Sequential substitution of a 90-residue minibinder against a DUF559 domain-containing protein

The target was a DUF559 domain-containing protein from Companilactobacillus, possibly represented here by a single domain of a longer chain. DUF marks a domain family that was catalogued before its function was known.

Target sequence: MSKGEDLVNSILIRKKISFVREKIFKDLKSPNDSSFLPVDFALDIGGSQAIVEYNGSQHYAPINKTPEAMDAWNRVSKNGQARILYCKQYNVPLLVIHYGDFERVEEILEKFILDVKDSKTGT

The site addressed on this protein was mostly helical. Its helices supplied H59, Y60, W73, N74, V76, S77, K78, G80, Q81, A82, I84, L85, Y86, K88 and Q89, and its strands N55, V96 and H98. Loops contributed D27, L28, K29, P31, A61, Y99, G100, D101 and R104. The surface was therefore mixed: nonpolar side chains such as W73, I84, L85 and V96 lay among polar ones, with basic K78 and K88 on the helices and acidic D101 close to basic R104.

The binder was a minibinder of 90 residues.

Starting design: MSEEFKRLLKKLFKAVDRFIEIVIEAESDEEIERRAMEELGASKKRARELVEEVQKERERAIREGIDPIQIQAPLAQNPRVVEILLEVVR

Here is the predicted structure of the unmutated complex.
Amino acid sequence: MSKGEDLVNSILIRKKISFVREKIFKDLKSPNDSSFLPVDFALDIGGSQAIVEYNGSQHYAPINKTPEAMDAWNRVSKNGQARILYCKQYNVPLLVIHYGDFERVEEILEKFILDVKDSKTGT
Amino acid sequence: MSEEFKRLLKKLFKAVDRFIEIVIEAESDEEIERRAMEELGASKKRARELVEEVQKERERAIREGIDPIQIQAPLAQNPRVVEILLEVVR
């Protein structure tokens, strides 16, 4: 678990938000090998599901320039696009936190939770 | 996962790849906007929103010193970019 994932985890606990780590959805699989694609945090906000992903630096560049590292990054990228599509198709709110926003994680997460609550009451 | 979802995902991958090629090739943000409309079929509004996301990712990349794939990689994972392109390919 990365420092960013640890931070999100601690904030959710402190705010008493119900969540599951590494949740698997039967219809969400890797486009490359059909393995399940777990999500970092599946939140339960008033009976509605929302997803939070913390993307470390490996999501935004390969580890090095070798063909193996480039291929690994491409698989990560395609998996990320599949998660976004899944959330859009199933109308599940999704937050993706960039590692560069580490200092603002709590602010970003609080706004997302409020937005999810507000959209639920407006339905 | 349904065959419809898989087919949509393939369309999305192609649209994302094409958009990234446009961003690499373009000499200006105006060219990005125009080619997003012409080559991807984006509305003017959606094309402008795509350019805004490109600008945000460039600013972030400069601040963070990201390696040679840098702006292309974050664009492919940017949820707003992916959502806009999904709407375009539907």

In the starting model, helix 1 of the binder placed F5, L8, L9, F13 and V16 along the target's P31, K78, Q81, A82, L85, Y86 and Q89. Helix 3 reached H98 and D101 through R60. Helix 4 set A73 and P74 against Y60 and W73, with A76 and Q77 beside them, and helix 5 covered I84, V96, L85 and K88 with P79, V82 and L86. Both the structures and the effects on binding described here were computed, and none was measured. Each mutant was compared with the parent sequence, meaning the best design up to that point.

The first mutant carried the substitution E64N in helix 3. It was predicted to stabilize the complex, and N64 entered the parent sequence. E64 had made only marginal contact with the target's H98, Y99 and G100, whereas N64 packed against G100. The neighbouring binder residue R63 also gained a salt bridge with D101. Removing a negative charge close to acidic D101 may have favoured this arrangement.

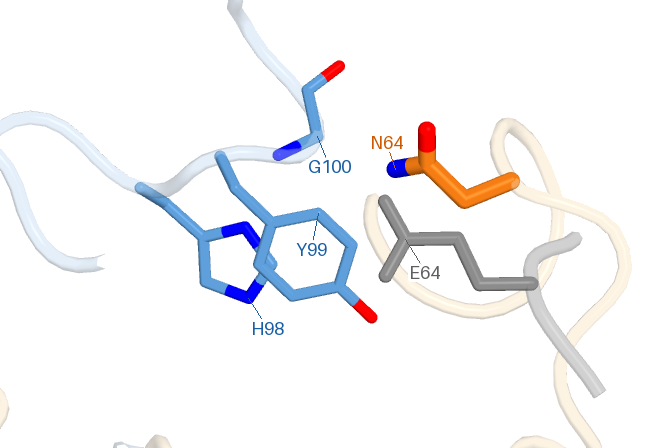
E64N in binder helix 3, with target residues H98, Y99 and G100; the old side chain is gray, the new one orange and the target blue. Dashes in these pictures mark polar contacts in a single prediction; the text goes by what most predictions agree on, which may be fewer bonds.

The next mutant combined L8I in helix 1 with P79E in helix 5. It was predicted to destabilize the complex strongly, and the parent sequence was kept. I8 still packed on the target's L85, as L8 had. P79 had rested on I84 and V96, but E79 only grazed these residues along with L94 and L95, and the salt bridge between the binder's D17 and K78 disappeared. A charged side chain probably suited this nonpolar patch poorly, although the pair was not separated.

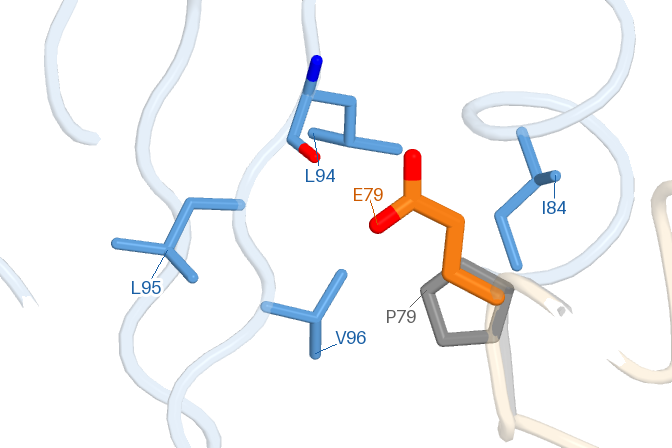
P79E in binder helix 5, with target residues I84, L94, L95 and V96.

M1R, at the binder's N-terminus, was then joined with A76L in helix 4. This mutant was predicted to destabilize the complex, so both substitutions were dropped. M1 had packed on the target's K29, while R1 moved to Y90. L76 kept the hydrogen bond from its backbone to Q81 and added packing on W73. Positive charge introduced near K29 may have been unhelpful, but the contacts at position 76 gave no reason for the loss.

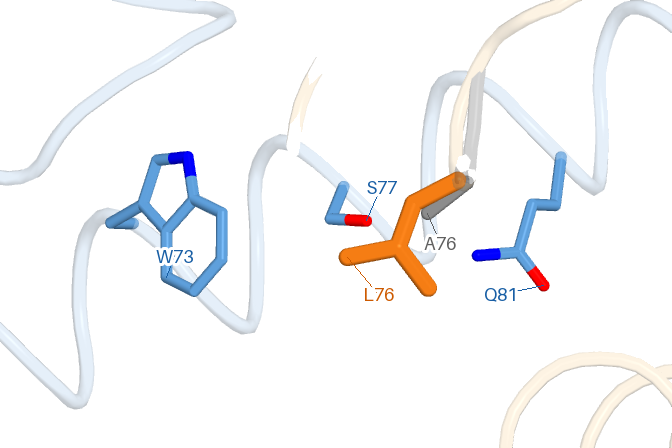
A76L in binder helix 4, with target residues W73, S77 and Q81.

Four substitutions were combined in the following mutant: L8K and F13L in helix 1, R60D in helix 3 and I66A in the loop after it. The complex was predicted to be strongly destabilized, and the parent sequence stood. K8 exchanged packing on L85 for a hydrogen bond to Q89, while L13 still covered P31, K78 and Q81 as F13 had. R60 had packed on H98 and formed a salt bridge with D101; D60 held neither, and A66 lost a marginal contact with Y99. Elsewhere, the backbone hydrogen bond from A76 to Q81 and the one from R90 to Q89 were lost, and Q77 turned from the backbone of H59 to S77. An acidic side chain facing D101 is a plausible contributor, but the four effects cannot be divided.

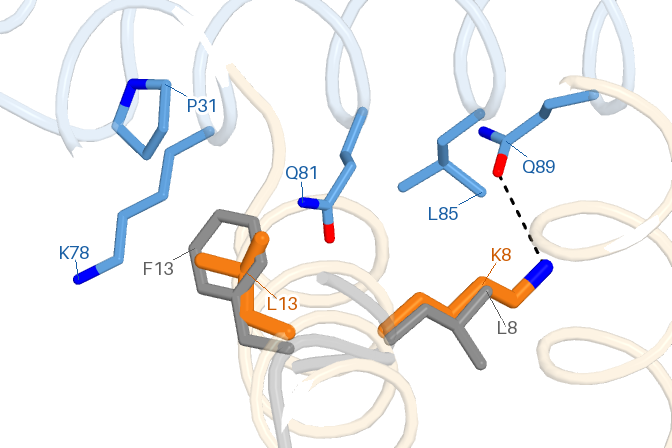
L8K and F13L in binder helix 1, with target residues P31, K78, Q81, L85 and Q89.

L8T was examined alone in helix 1. It was predicted to leave the stability of the complex essentially unchanged, and the parent sequence was retained. Like L8, T8 packed on the target's L85, though the hydrogen bond between the binder's R90 and Q89 was lost. Threonine is smaller and more polar than leucine, but its methyl group may have been enough to preserve the contact.

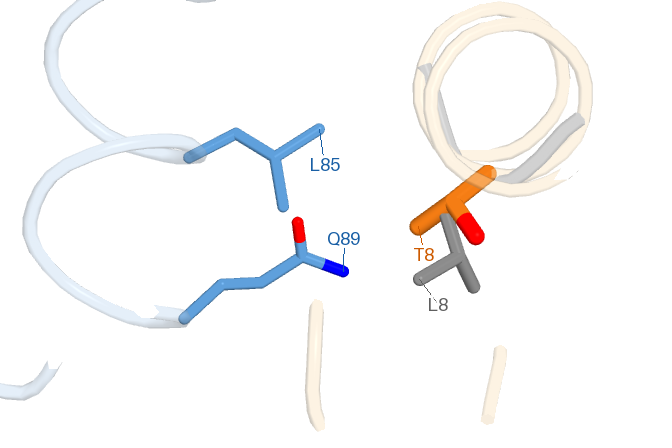
L8T in binder helix 1, with target residues L85 and Q89.

In the next mutant, F5Y in helix 1 accompanied A76Y in helix 4. The pair was predicted to destabilize the complex and was not carried forward. Y5 kept the packing of F5 on L85 and Y86 and added a hydrogen bond to the backbone of A82. Y76 packed on W73 and retained the backbone hydrogen bond to Q81. On paper the interface had gained contacts, so they do not explain the result.

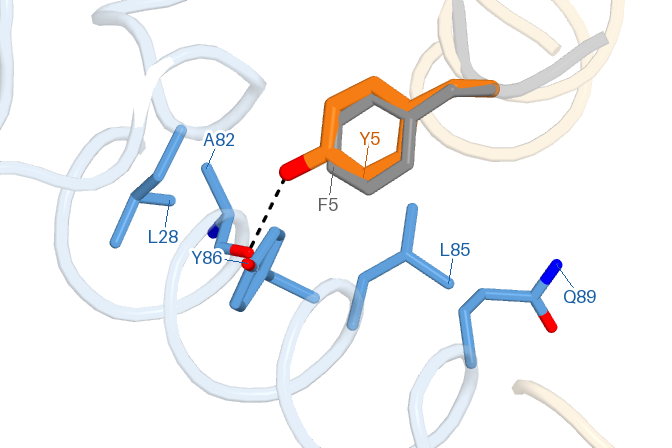
F5Y in binder helix 1, with target residues L28, A82, L85, Y86 and Q89.

F13Q and V16T in helix 1 were combined with A73I in helix 4 and P79F in helix 5. This mutant was predicted to destabilize the complex strongly, leaving the parent sequence in place. F13 had covered P31, K78 and Q81, but Q13 held only K78, and the packing of V16 on Q81 became marginal with T16. I73 kept W73 but lost Y60, and F79 exchanged V96 for K88 while staying on I84. L9 gained contact with Q81 and E83 a salt bridge with K88, whereas the one between D17 and K78 was lost. Polar side chains in place of nonpolar ones on helix 1 may have weakened the packing there, although no single substitution can be blamed.

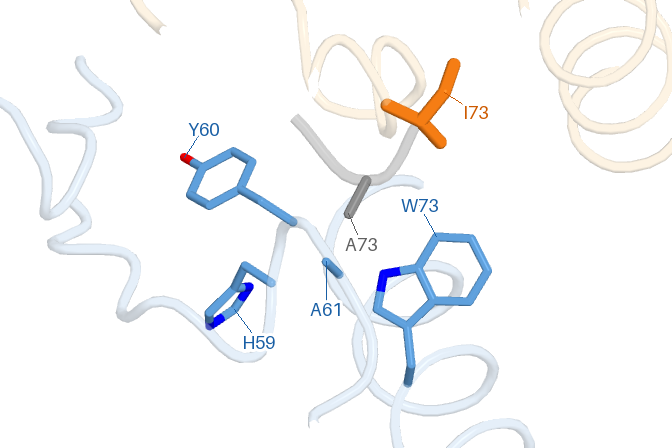
A73I in binder helix 4, with target residues H59, Y60, A61 and W73.

Q70V, in the loop before helix 4, was paired with Q77E within that helix. Together they were predicted to stabilize the complex, and both joined the parent sequence. Q70 had made no lasting contact, whereas V70 packed on the target's I63. The side chain of Q77 had bonded to the backbone of H59 and packed on Y60 and S77; that of E77 formed hydrogen bonds to N55 and H59 and packed on H59 and S77. A76 also came to rest on W73, and E83 paired with K88. A carboxylate probably suited the polar neighbours N55 and H59, but the share owed to each substitution is unknown.

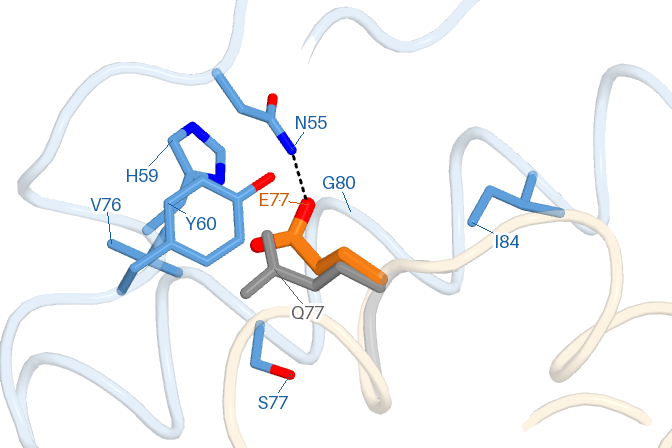
Q77E in binder helix 4, with target residues N55, H59, Y60, V76, S77, G80 and I84.

L12W in helix 1 was introduced with R63Q in helix 3. The stability of the complex was predicted to be about the same, and the parent sequence was kept. L12 had barely reached Q81 and L85, while W12 formed a hydrogen bond to Q81 and packed on L85. R63 had a salt bridge with D101 but also lay near the like charge of R104; Q63 had no lasting contact. Around them, L8, A76 and E77 gained packing on Q89, Q81 and I84 respectively, while F5, L9 and V16 lost theirs on Q89, P31 and Q81. These gains and losses may have offset one another.

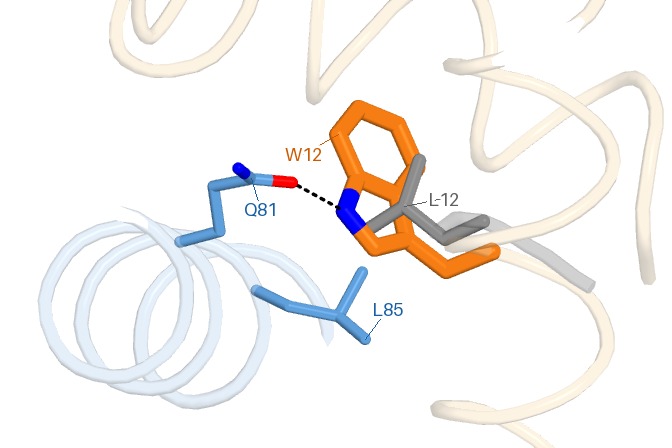
L12W in binder helix 1, with target residues Q81 and L85.

L9I was tested as a single substitution in helix 1. It was predicted to destabilize the complex, and L9 was retained. I9 packed on the same target residues as L9, namely P31, A82 and L85. Contacts were lost elsewhere: F5 with Q89, V70 with I63 and A76 with W73. The different branching of isoleucine may have fitted less well, but the direct contacts do not show why.

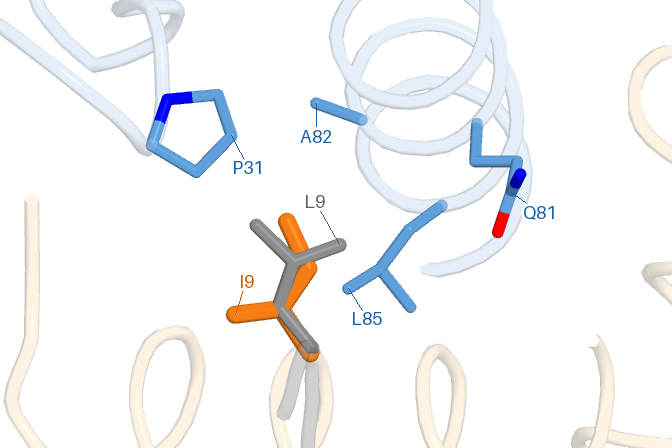
L9I in binder helix 1, with target residues P31, Q81, A82 and L85.

V16F placed an aromatic ring farther along helix 1. The mutant was predicted to destabilize the complex, and V16 remained in the parent sequence. V16 had packed on the target's Q81, but F16 barely met it. Q72 gained packing on W73, F5 and V70 lost theirs on Q89 and I63, and R63 no longer lay close to R104. Phenylalanine was perhaps too bulky for this position.

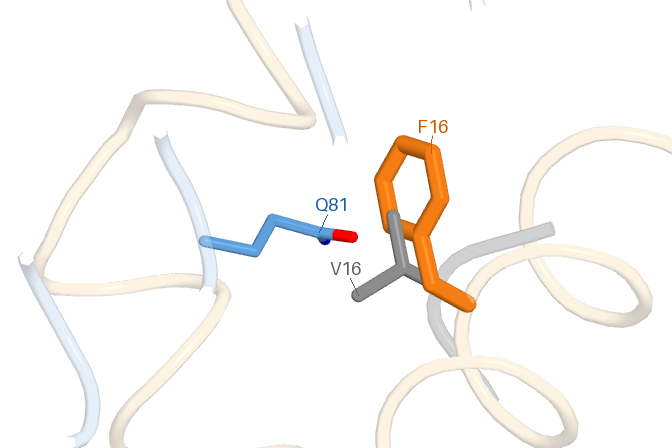
V16F in binder helix 1, with target residue Q81.

F13K changed the aromatic residue at position 13 of helix 1 to a basic one. It was predicted to destabilize the complex, and the parent sequence was unchanged. F13 had packed on P31, K78 and Q81, whereas K13 kept only K78. L9 gained contact with Q81, but F5 lost Q89. Setting lysine against K78 brought like charges together, which is a likely reason for the loss.

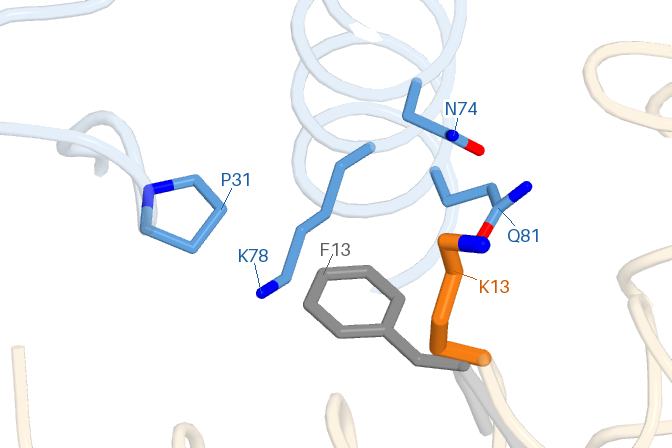
F13K in binder helix 1, with target residues P31, N74, K78 and Q81.

F13N and V16F were then combined on helix 1. This mutant was predicted to destabilize the complex strongly, and neither substitution was kept. N13 retained K78 but lost P31 and Q81, and F16 again made only marginal contact with Q81. F5, V70 and A76 also lost their packing on Q89, I63 and W73. Since V16F alone had a smaller predicted penalty in the same parent sequence, N13 probably added to it, perhaps because asparagine is small and polar.

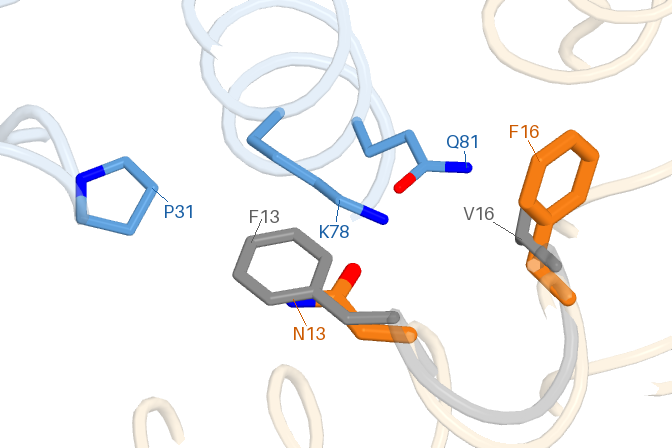
F13N and V16F in binder helix 1, with target residues P31, K78 and Q81.

A further mutant joined F13M in helix 1, E27K in the loop after it, and K56R and R60Q in helix 3. It was predicted to stabilize the complex, and all four substitutions passed into the parent sequence. M13 stayed on P31 and K78 but released Q81. Q60 replaced the salt bridge of R60 with a hydrogen bond to D101 and gave up packing on H98. Neither position 27 nor position 56 touched the target before or after. M1 gained packing on D27 and L12 on L85, while R63 lost its salt bridge with D101, V70 its contact with I63 and E83 its salt bridge with K88. Methionine, being nonpolar, may have suited P31, but the gain cannot be assigned to any one substitution.

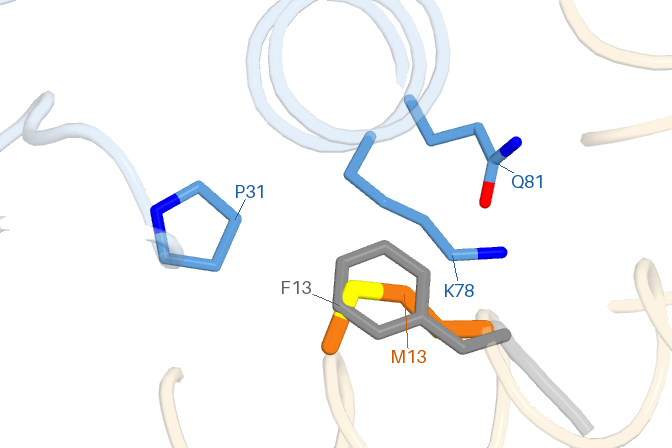
F13M in binder helix 1, with target residues P31, K78 and Q81.

L8Y in helix 1, Q60D in helix 3, and V82F and L86R in helix 5 were brought together next. The complex was predicted to be strongly destabilized, and the parent sequence was kept. L8 had packed on L85, Q60 had bonded to D101, V82 had covered I84, and L86 had lain on L85 and K88. None of the four new side chains was positioned reliably in the model, so their contacts cannot be described. D60 and R86 each brought a charge towards a like one, D101 and K88 respectively, which may have contributed.

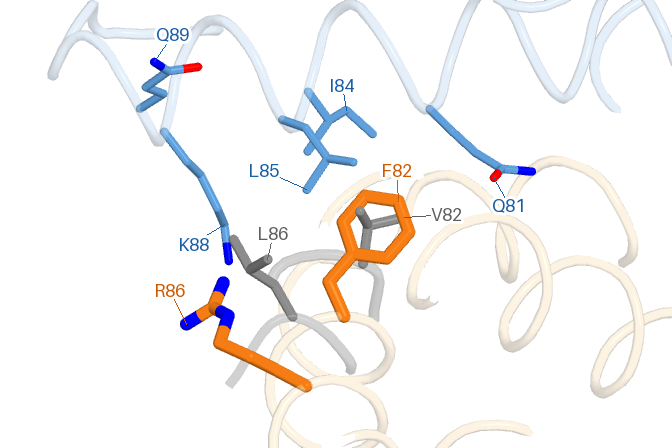
V82F and L86R in binder helix 5, with target residues Q81, I84, L85, K88 and Q89.

The next mutant contained L9Q in helix 1, Q72F and E77L in helix 4, and V82T in helix 5. It was predicted to destabilize the complex strongly and was set aside. Q9 kept L85 but lost P31 and A82. F72 packed on W73, which Q72 had scarcely touched, and T82 remained on I84 as V82 had. L77 still packed on H59, S77 and G80 and added Y60, but the hydrogen bonds of E77 to N55 and H59 were gone. E83 gained a salt bridge with K88, while M1, L8 and A76 lost packing on D27, L85 and W73. Leucine cannot replace the polar interactions of glutamate, a likely but not isolated part of the loss.

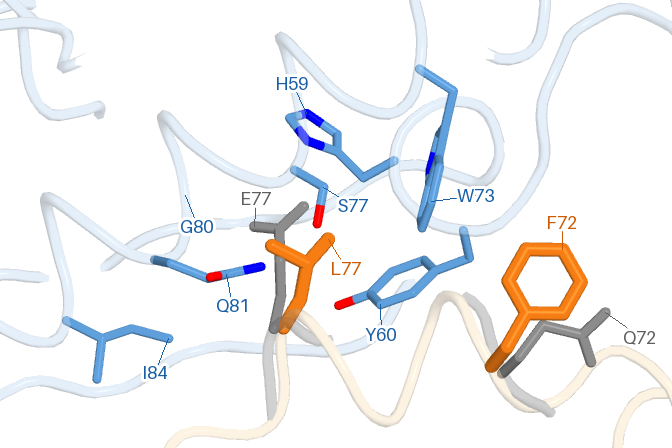
Q72F and E77L in binder helix 4, with target residues H59, Y60, W73, S77, G80, Q81 and I84.

V16M in helix 1 was combined with I71Q in helix 4. This pair was predicted to destabilize the complex strongly, and the parent sequence remained. M16 packed on Q81 as V16 had. I71 had made no lasting contact with the target, and Q71 only skimmed Y60 and A61. L12 lost its packing on L85. These modest changes do not account for so large an effect.

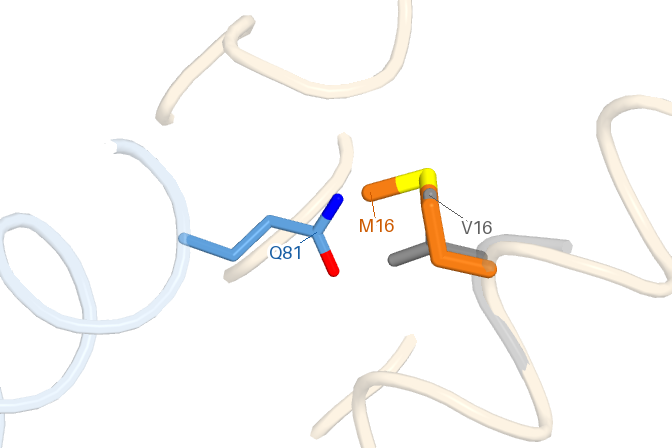
V16M in binder helix 1, with target residue Q81.

I71Q was also examined alone. It was predicted to destabilize the complex, though less than the pair had, and I71 was retained. Neither I71 nor Q71 made lasting contact with the target, so the interface offers no direct explanation. The nonpolar side chain may instead have supported the binder's own fold. The larger penalty of the pair suggests that V16M was unfavourable as well.

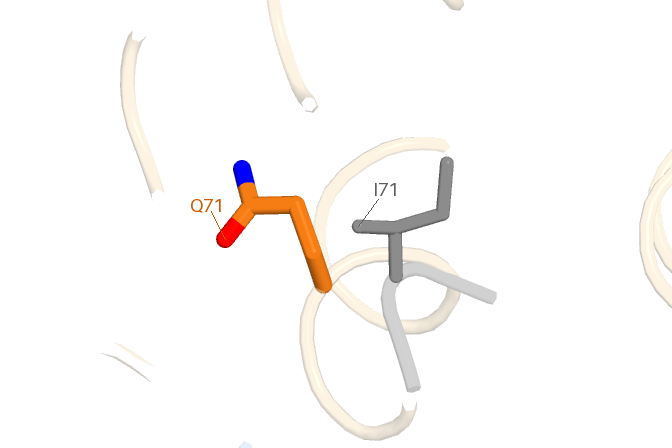
I71Q in binder helix 4; no target residue is close enough to be drawn.

The best design was therefore the mutant that introduced F13M, E27K, K56R and R60Q, on top of the earlier E64N, Q70V and Q77E. It was predicted to bind far better than the starting design, with a confidently modelled interface.

Final design: MSEEFKRLLKKLMKAVDRFIEIVIEAKSDEEIERRAMEELGASKKRARELVEEVQREREQAIRNGIDPIVIQAPLAENPRVVEILLEVVR

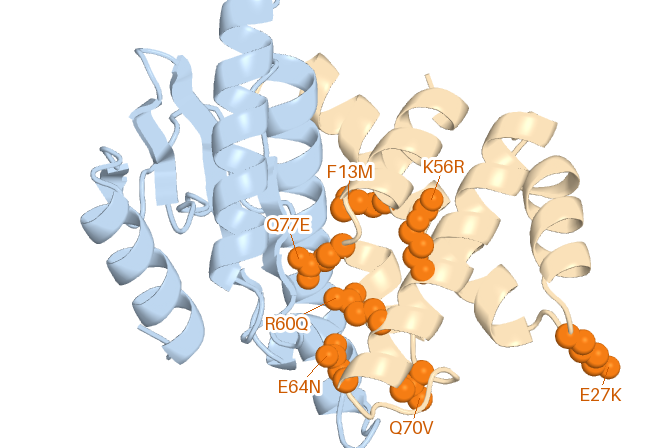
The whole final complex, with the target in pale blue, the binder in pale orange and the side chains that differ from the start as orange spheres.

Taken together, the predictions favour a binder whose first helix lays nonpolar side chains along P31, A82 and L85 of the target. Leucine is preferred at position 9, where isoleucine alone was unfavourable. Position 13 favours a large nonpolar residue, phenylalanine or, within the best combination, methionine; lysine was unfavourable alone, and asparagine and glutamine appeared only in strongly destabilized combinations. Position 16 favours valine over phenylalanine and probably over methionine. Position 8 is more forgiving, since threonine was tolerated.

On helix 4, the predictions favour glutamate at position 77, facing N55 and H59, though its gain came together with V70. Alanine at position 76 is the safer choice, as leucine and tyrosine both occurred in destabilized pairs. Isoleucine at position 71 is worth keeping even without a target contact. On helix 5, proline at position 79 suits I84 and V96, and V82 and L86 extend that nonpolar cover; their replacements were tried only in combinations, so these preferences are less certain.

Near D101, a neutral polar side chain is favoured: asparagine at position 64 improved the prediction by itself, and glutamine at position 60 did so in company. Aspartate at position 60 is best avoided, having appeared only in strongly destabilized mutants. More generally, the predictions advise against placing charge on the nonpolar patches or opposite a like charge, and against counting added contacts as proof of improvement.